Designing a minibinder for a lipocalin-like domain-containing protein from Zunongwangia

Target sequence: MKKLFLMPMLLVCFLVSSCGSDDDNDPKVSNNLSGTWEVSDVYYEGDANIGEMNYQFIGQSVSFDDYIFVFNNDGTFTSSGAYTAELTMIMNGQEYTIEEAVPYSSVSGNYSIVEDILYFETASEEQEVEIIELSSNRMILNVSGSAALTGGLEGIANVDVMEITLQKQ

Starting binder: MRRRRRRRLMAALGARLKRILAEFKKAGYPEEEMIELVMQYIKYAVAYMFLGFDPSVEAIEEAFDRIEEKLRRLRR

Co-folded model of the target and the binder:
């Protein structure tokens, strides 16, 4: 764990906290989240029912086009960018693979952190994700169980795990 | 308000896919195209899943349109 400043910085663990103070005796907690983060990995897995067969699937990012998040000290964020993922479906040794770009998009809104949960609020959605890892330069989020998929994938597929890895700039 | 419209859109897309898959089954259409369509839909839905990341619906609707046209030709 490190200190200082004022810096493109910092921090830790299960709880977002940092101890670094030496100015007005104001023990401000440095927020490791503040700053610009580049998405460096998108991974997901689950299963799909097609006809009477059950297929396992894995999605894996293979390239990115400036997929970033900017978290501000005032509790606002922006995100924009695109990525390409390879999706593979597997049953009984049969393998089907496609590789397609996820189209460029942008979004903005508010965020907050309570313990290991990162909350997002945008014009279109409220969402909470689990912070699996948060350090001064790396973050891993678990995005399983999205309400957005409830009606769209019901009876078609289940996404069991979705993890996003970000690197601080 | 936007949240309700997008959720309704996803439910409609899911229902459309289910109907297309049922028609695949009736027509005896190649399993590979059915699997590819489901894979494209999963990628779209996953992109939509995170943070209201809002990919264009046009790509998945074009895939649905293409498959439905092929199904119509098979019924002739």

Every structure and effect described here comes from computer prediction rather than measurement.

1. The first candidate makes three replacements in the starting binder: R to E at position 6, I to V at 42 and F to L at 50. Predicted binding is reduced. On helix 1, E6 puts a negative charge near the target's E125, a likely repulsion. On helix 2, the shorter V42 loses target A157, while L50 trades target F69 and V143 for Y83 and M162. The starting binder remains the template, the best design so far.

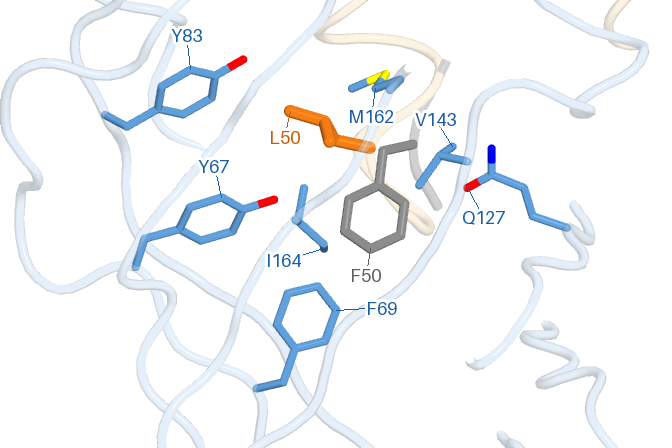
F to L at binder position 50 near target F69, Y83 and I164, with the old side chain gray, the new one orange and target residues blue. The close-ups each come from a single predicted structure, whose polar contacts are dashed; the discussion ignores those that don't recur across predictions.

2. I to A at position 35, K to V at 43 and F to D at 53 make the modelled interaction stronger. On helix 2, A35 exchanges the target's Y55 and Y96 for M91. V43 gives up lysine's backbone hydrogen bonds but offers nonpolar surface to target A85 and L87. In the loop after helix 2, D53 leaves target Y67 and V102 and hydrogen-bonds to the backbone of S106. Any of these may help, and all three enter the template.

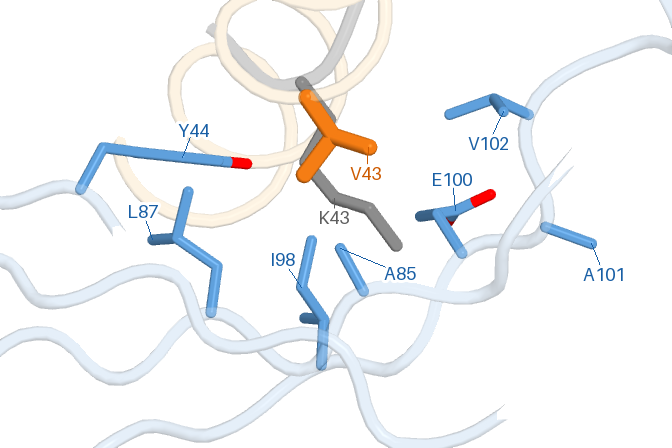
K to V at binder position 43, with target A85, L87 and E100.

3. With Q to R at position 40 and P to V at 55, predicted binding improves. On helix 2, Q40 hydrogen-bonds to the target's E100; arginine makes this a salt bridge and also bonds to the backbone of target E99. On helix 3, valine rests against target P103 and S105, where proline makes little contact. Charge pairing and closer packing are both plausible contributors, and both replacements are kept.

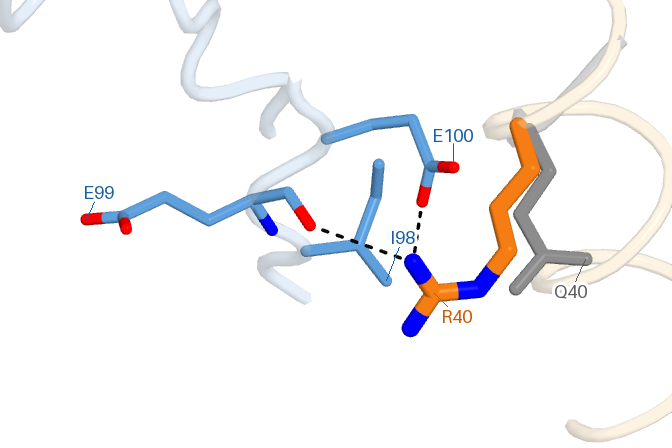
Q to R at binder position 40, with target I98, E99 and E100.

4. R to T at position 2, G to F at 14 and Y to V at 44 leave predicted binding about the same. T2 forfeits salt bridges to the target's E121 and E126, and V44 cannot hydrogen-bond to target E100. Midway along helix 1, F14 covers target G155 and I156, but binder K18 loses its hold there. Gains and losses may cancel, and the template stands.

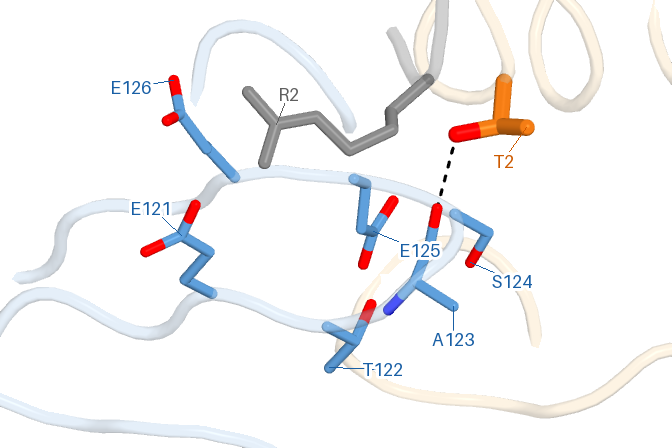
R to T at binder position 2, with target E121, A123 and E126.

5. This candidate combines E to D at position 32, V to Y at 43 and Y to F at 44, all on helix 2. The modelled interaction gets weaker. The shorter D32 loses the target's Y96, and F44 lacks the hydroxyl that bonds to target E100. Y43 adds hydrogen bonds to the backbone of target A85, E100 and V102, so new bonds alone do not guarantee a gain. The candidate is dropped.

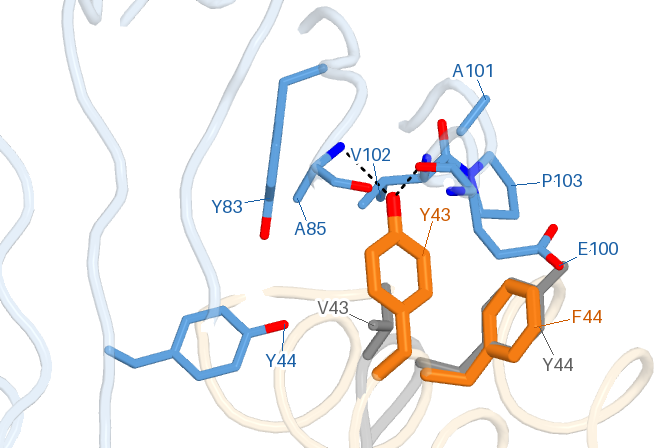
V to Y at binder position 43 and Y to F at 44, with target A85, E100 and V102.

6. Predicted binding falls with E to K at position 36 and F to L at 50. K36, on helix 2, only grazes the target's I98, which glutamate lies against. The ring of F50 reaches a largely hydrophobic group including target F69, F120 and V129, whereas leucine sits by Y83, M162 and I164. The smaller side chain may fill this space less well in the present template, which is retained.

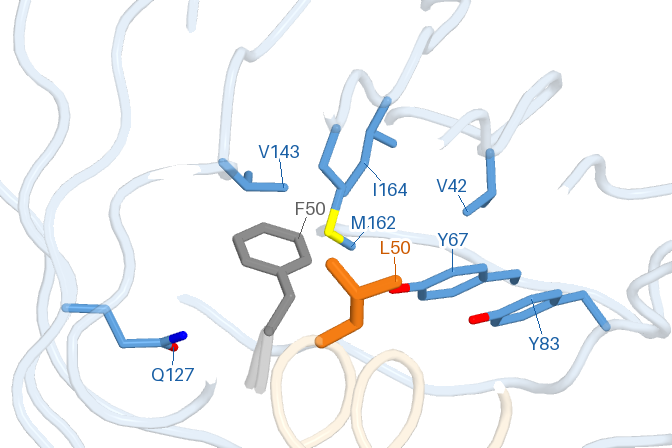
F to L at binder position 50, with target Y83, M162 and I164.

7. R to Y at position 6, A to Y at 11 and Y to L at 48 weaken the modelled interaction. Y6 loses arginine's salt bridge to the target's E125 and hydrogen bond to S124, a possible cost. Further along helix 1, Y11 leans on target G151. Position 48, on helix 2, makes no lasting target contact with either side chain. None is carried forward.

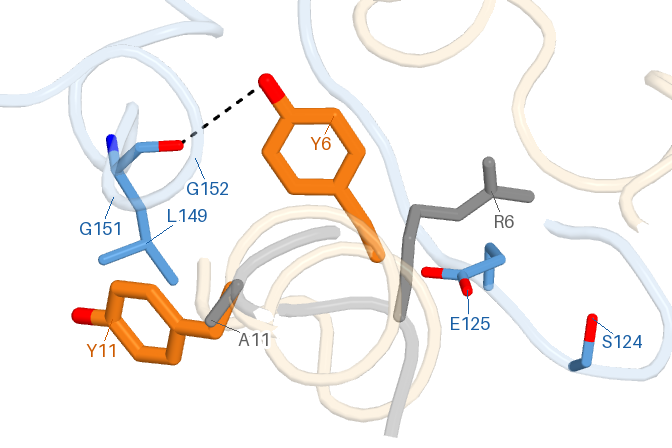
R to Y at binder position 6 and A to Y at 11, with target S124, E125 and G151.

8. Next come M to A at position 39 and L to G at 51, both on helix 2. Predicted binding is sharply reduced. A39 no longer reaches the target's L87, and G51 gives up leucine's contacts with the aromatic target residues F69, F77 and F120. Removing hydrophobic bulk at two sites together could explain the drop, and glycine may also loosen the helix end. The template stays.

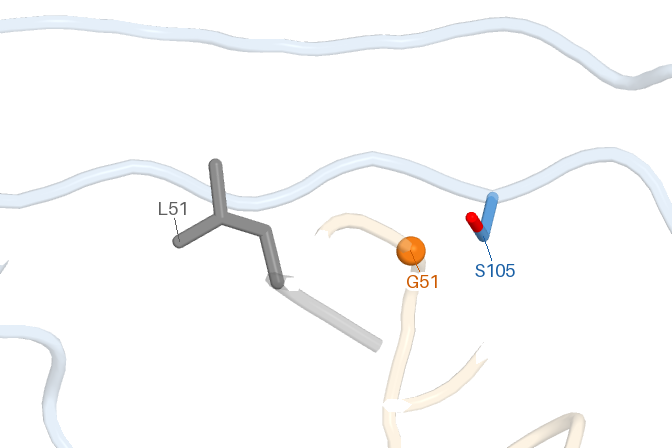
L to G at binder position 51 near target S105, with the old binder laid onto the new pose.

9. With L to W at position 17, E to Y at 31 and D to L at 53, the modelled interaction gets much weaker. W17 still meets the target's I156, but neighbouring binder K18 loses its backbone hydrogen bond to target E154. Y31, early in helix 2, keeps target M91 while losing I50 and the hydrogen bond to Y55. L53 cannot make aspartate's bond to target S106. Several losses may add up, and the candidate is discarded.

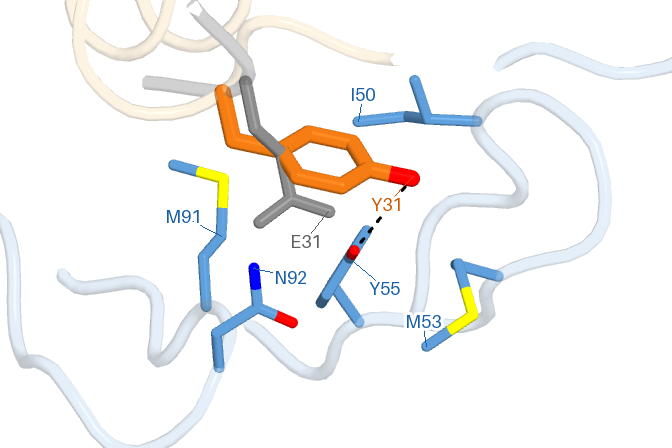
E to Y at binder position 31, with target I50, Y55 and M91.

10. Predicted binding is essentially unchanged by R to A at position 6, E to D at 32 and A to G at 59. A6 abandons the target's S124 and E125, D32 touches target Y96 without a hydrogen bond, and G59, on helix 3, leaves target P103. These contacts seem dispensable here, although binder F24 may compensate by meeting target I50 and G51. The template is kept.

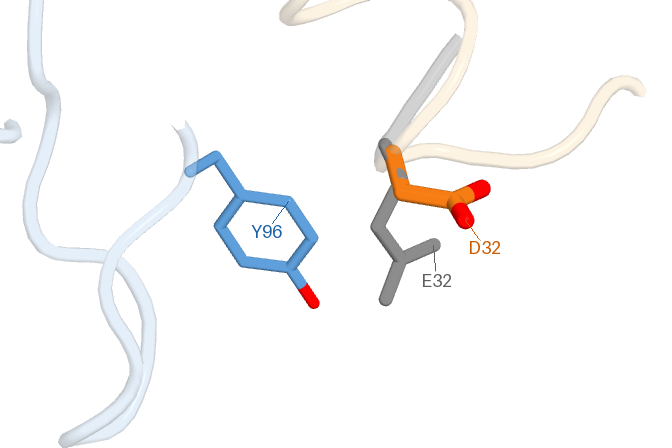
E to D at binder position 32, with target Y96.

11. R to I at position 2, A to R at 45 and A to M at 47 reduce predicted binding. I2 loses the salt bridges to the target's E121 and E126, though candidate 4 tolerates that loss. On helix 2, R45 exchanges alanine's nonpolar contact with target L153 for a backbone hydrogen bond to T150, and M47 stays against target V102. Extra bulk at these two small positions may fit poorly. Nothing is adopted.

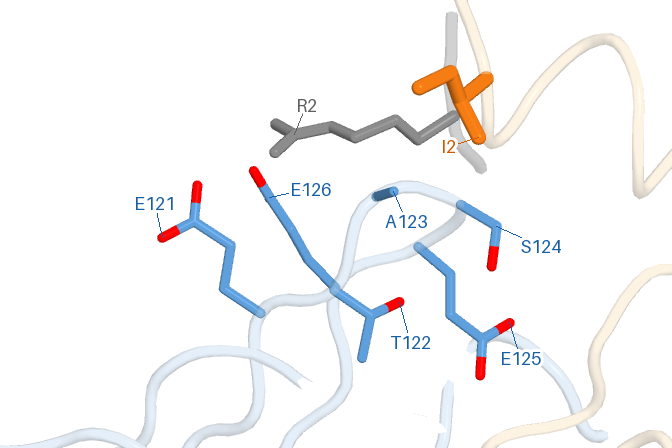
R to I at binder position 2, with target E121, S124 and E126.

12. This candidate has F to L at position 50, L to S at 51 and S to H at 56. The modelled interaction gets stronger. L50 settles among the target's V42, Y83, V143, M162 and I164, while S51 withdraws from target F69, F77 and F120. On helix 3, H56 lies against target V102 and P103, where serine hardly reaches. Since L50 also appears in the weaker candidates 1 and 6, its value may depend on its neighbours, or the gain may come from them. All three join the template.

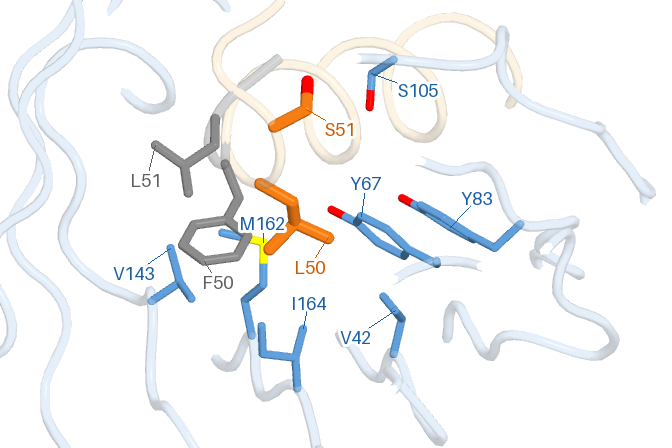
F to L at binder position 50 and L to S at 51, with target V42, Y83, S105 and I164.

13. E to V at position 32, V to L at 38 and A to M at 47 lower predicted binding. V32 keeps the target's Y96. L38, on helix 2, adds target A48 and M89 to I50, and M47 adds target Y67. However, binder A35 loses target I50 and binder L50 loses target V42, so the larger side chains may crowd the helix. The template stands.

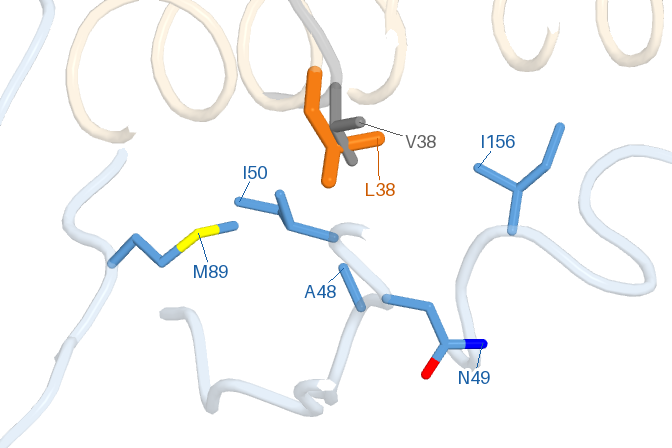
V to L at binder position 38, with target A48, I50 and M89.

14. After R to Y at position 7 and E to F at 31, the modelled interaction holds roughly steady. Y7, on helix 1, shifts from the target's A148 to T150 and G151. F31 loses the hydrogen bond to target Y55 but, unlike Y31 in candidate 9, still touches I50, Y55 and M91. Covering this patch may matter more than the bond. Neither replacement is kept.

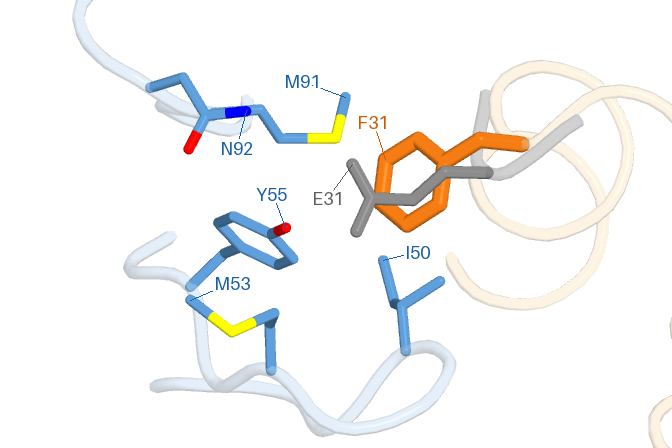
E to F at binder position 31, with target I50, Y55 and M91.

15. R to P at position 3, M to I at 34 and E to K at 36 make no clear difference to predicted binding. Before and after, position 3 only brushes the target near E125, and position 34, on helix 2, only skims target I50. K36 preserves the contact with target I98, which suggests that its charge matters little. The template does not change.

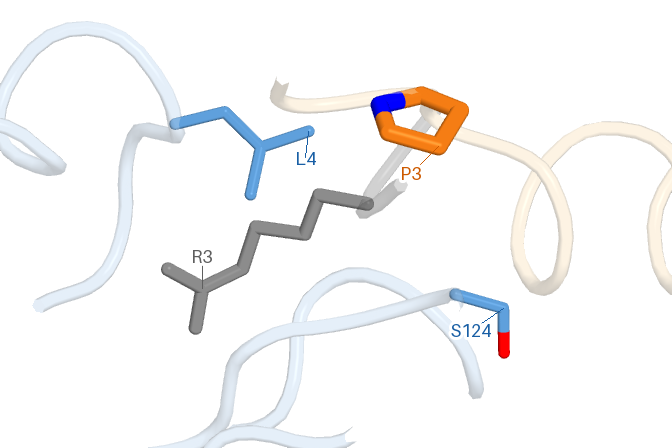
R to P at binder position 3 near target S124, with the old binder laid onto the new pose.

16. The modelled interaction weakens with K to D at position 25, M to Q at 39 and Y to W at 44. D25, on helix 1, loses the salt bridge to the target's E52. Q39 gains backbone hydrogen bonds to target L87 and Y96 but places a polar amide among hydrophobic side chains. W44 preserves the bond to target E100, making the first two replacements the likelier causes. All are dropped.

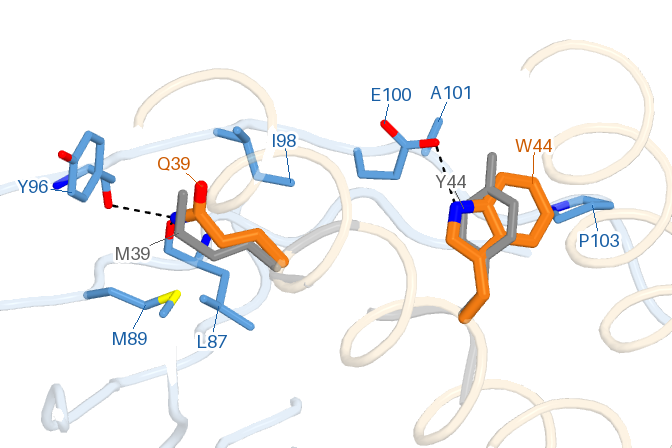
M to Q at binder position 39 and Y to W at 44, with target L87, Y96 and E100.

17. With R to K at position 3, R to L at 7 and D to H at 53, predicted binding declines. K3 loses an already marginal contact, and L7 adds the target's A147 to A148. H53 stays beside target S105 and V107 but lacks the backbone hydrogen bond to S106. Candidate 9 also loses this bond, which hints at its value without isolating it. The template remains.

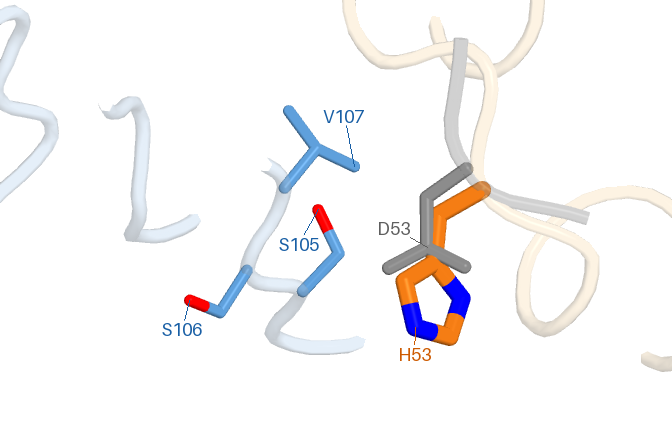
D to H at binder position 53, with target S105, S106 and V107.

18. R to P at position 3 and G to A at 14 leave the modelled interaction much as it was. Proline, like arginine, scarcely contacts the target's E125. The new methyl group of A14 meets target G152, while binder M10 loses target A148, perhaps an even trade. Neither replacement is adopted.

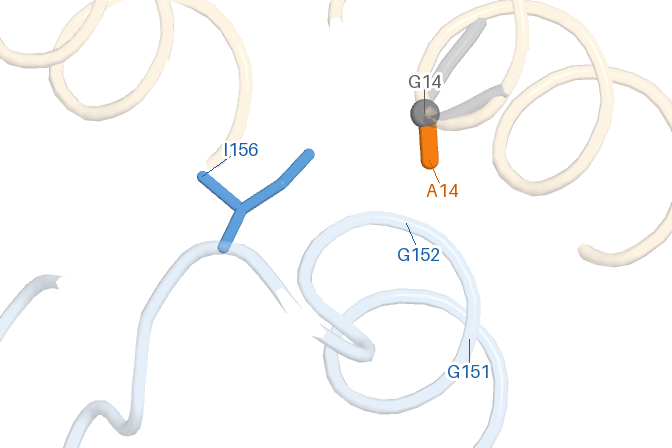
G to A at binder position 14, with target G151, G152 and I156.

The best design is candidate 12, which accumulates the replacements of candidates 2, 3 and 12. Its predicted binding is far stronger than that of the starting binder, and its interface is modelled with confidence.

Final binder: MRRRRRRRLMAALGARLKRILAEFKKAGYPEEEMAELVMRYIVYAVAYMLSGDDVHVEAIEEAFDRIEEKLRRLRR

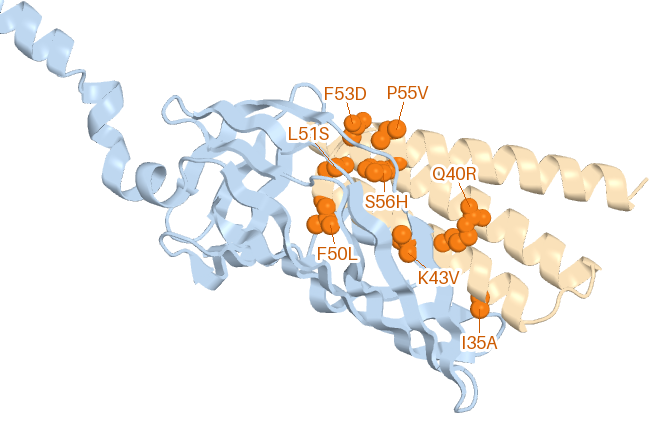
The final complex, with the target pale blue, the binder pale orange and side chains that differ from the start as orange spheres.

The predictions favor a binder whose helix 2 lays nonpolar side chains along the target's strands: M39, I42 and V43 around target L87, V46 by target M162, and L50 among target Y83, V143 and I164. Leucine at 50 is favored only in the company of S51 and H56. Small residues appear to suit binder positions 35, 45 and 47, while V55 and H56 cover target P103.

Around this core, the favored polar partners are binder R40 and Y44 for target E100, K25 for target E52, K18 for the backbone of target E154, and D53 for the backbone of target S106. Binder positions 3, 34 and 36 look tolerant. The predictions argue against an acid near target E125, a small or polar residue at binder position 39, added bulk at 38, 45 or 47, and losing the hydrogen bond at 53. Because every candidate combines replacements, each of these preferences is an inference.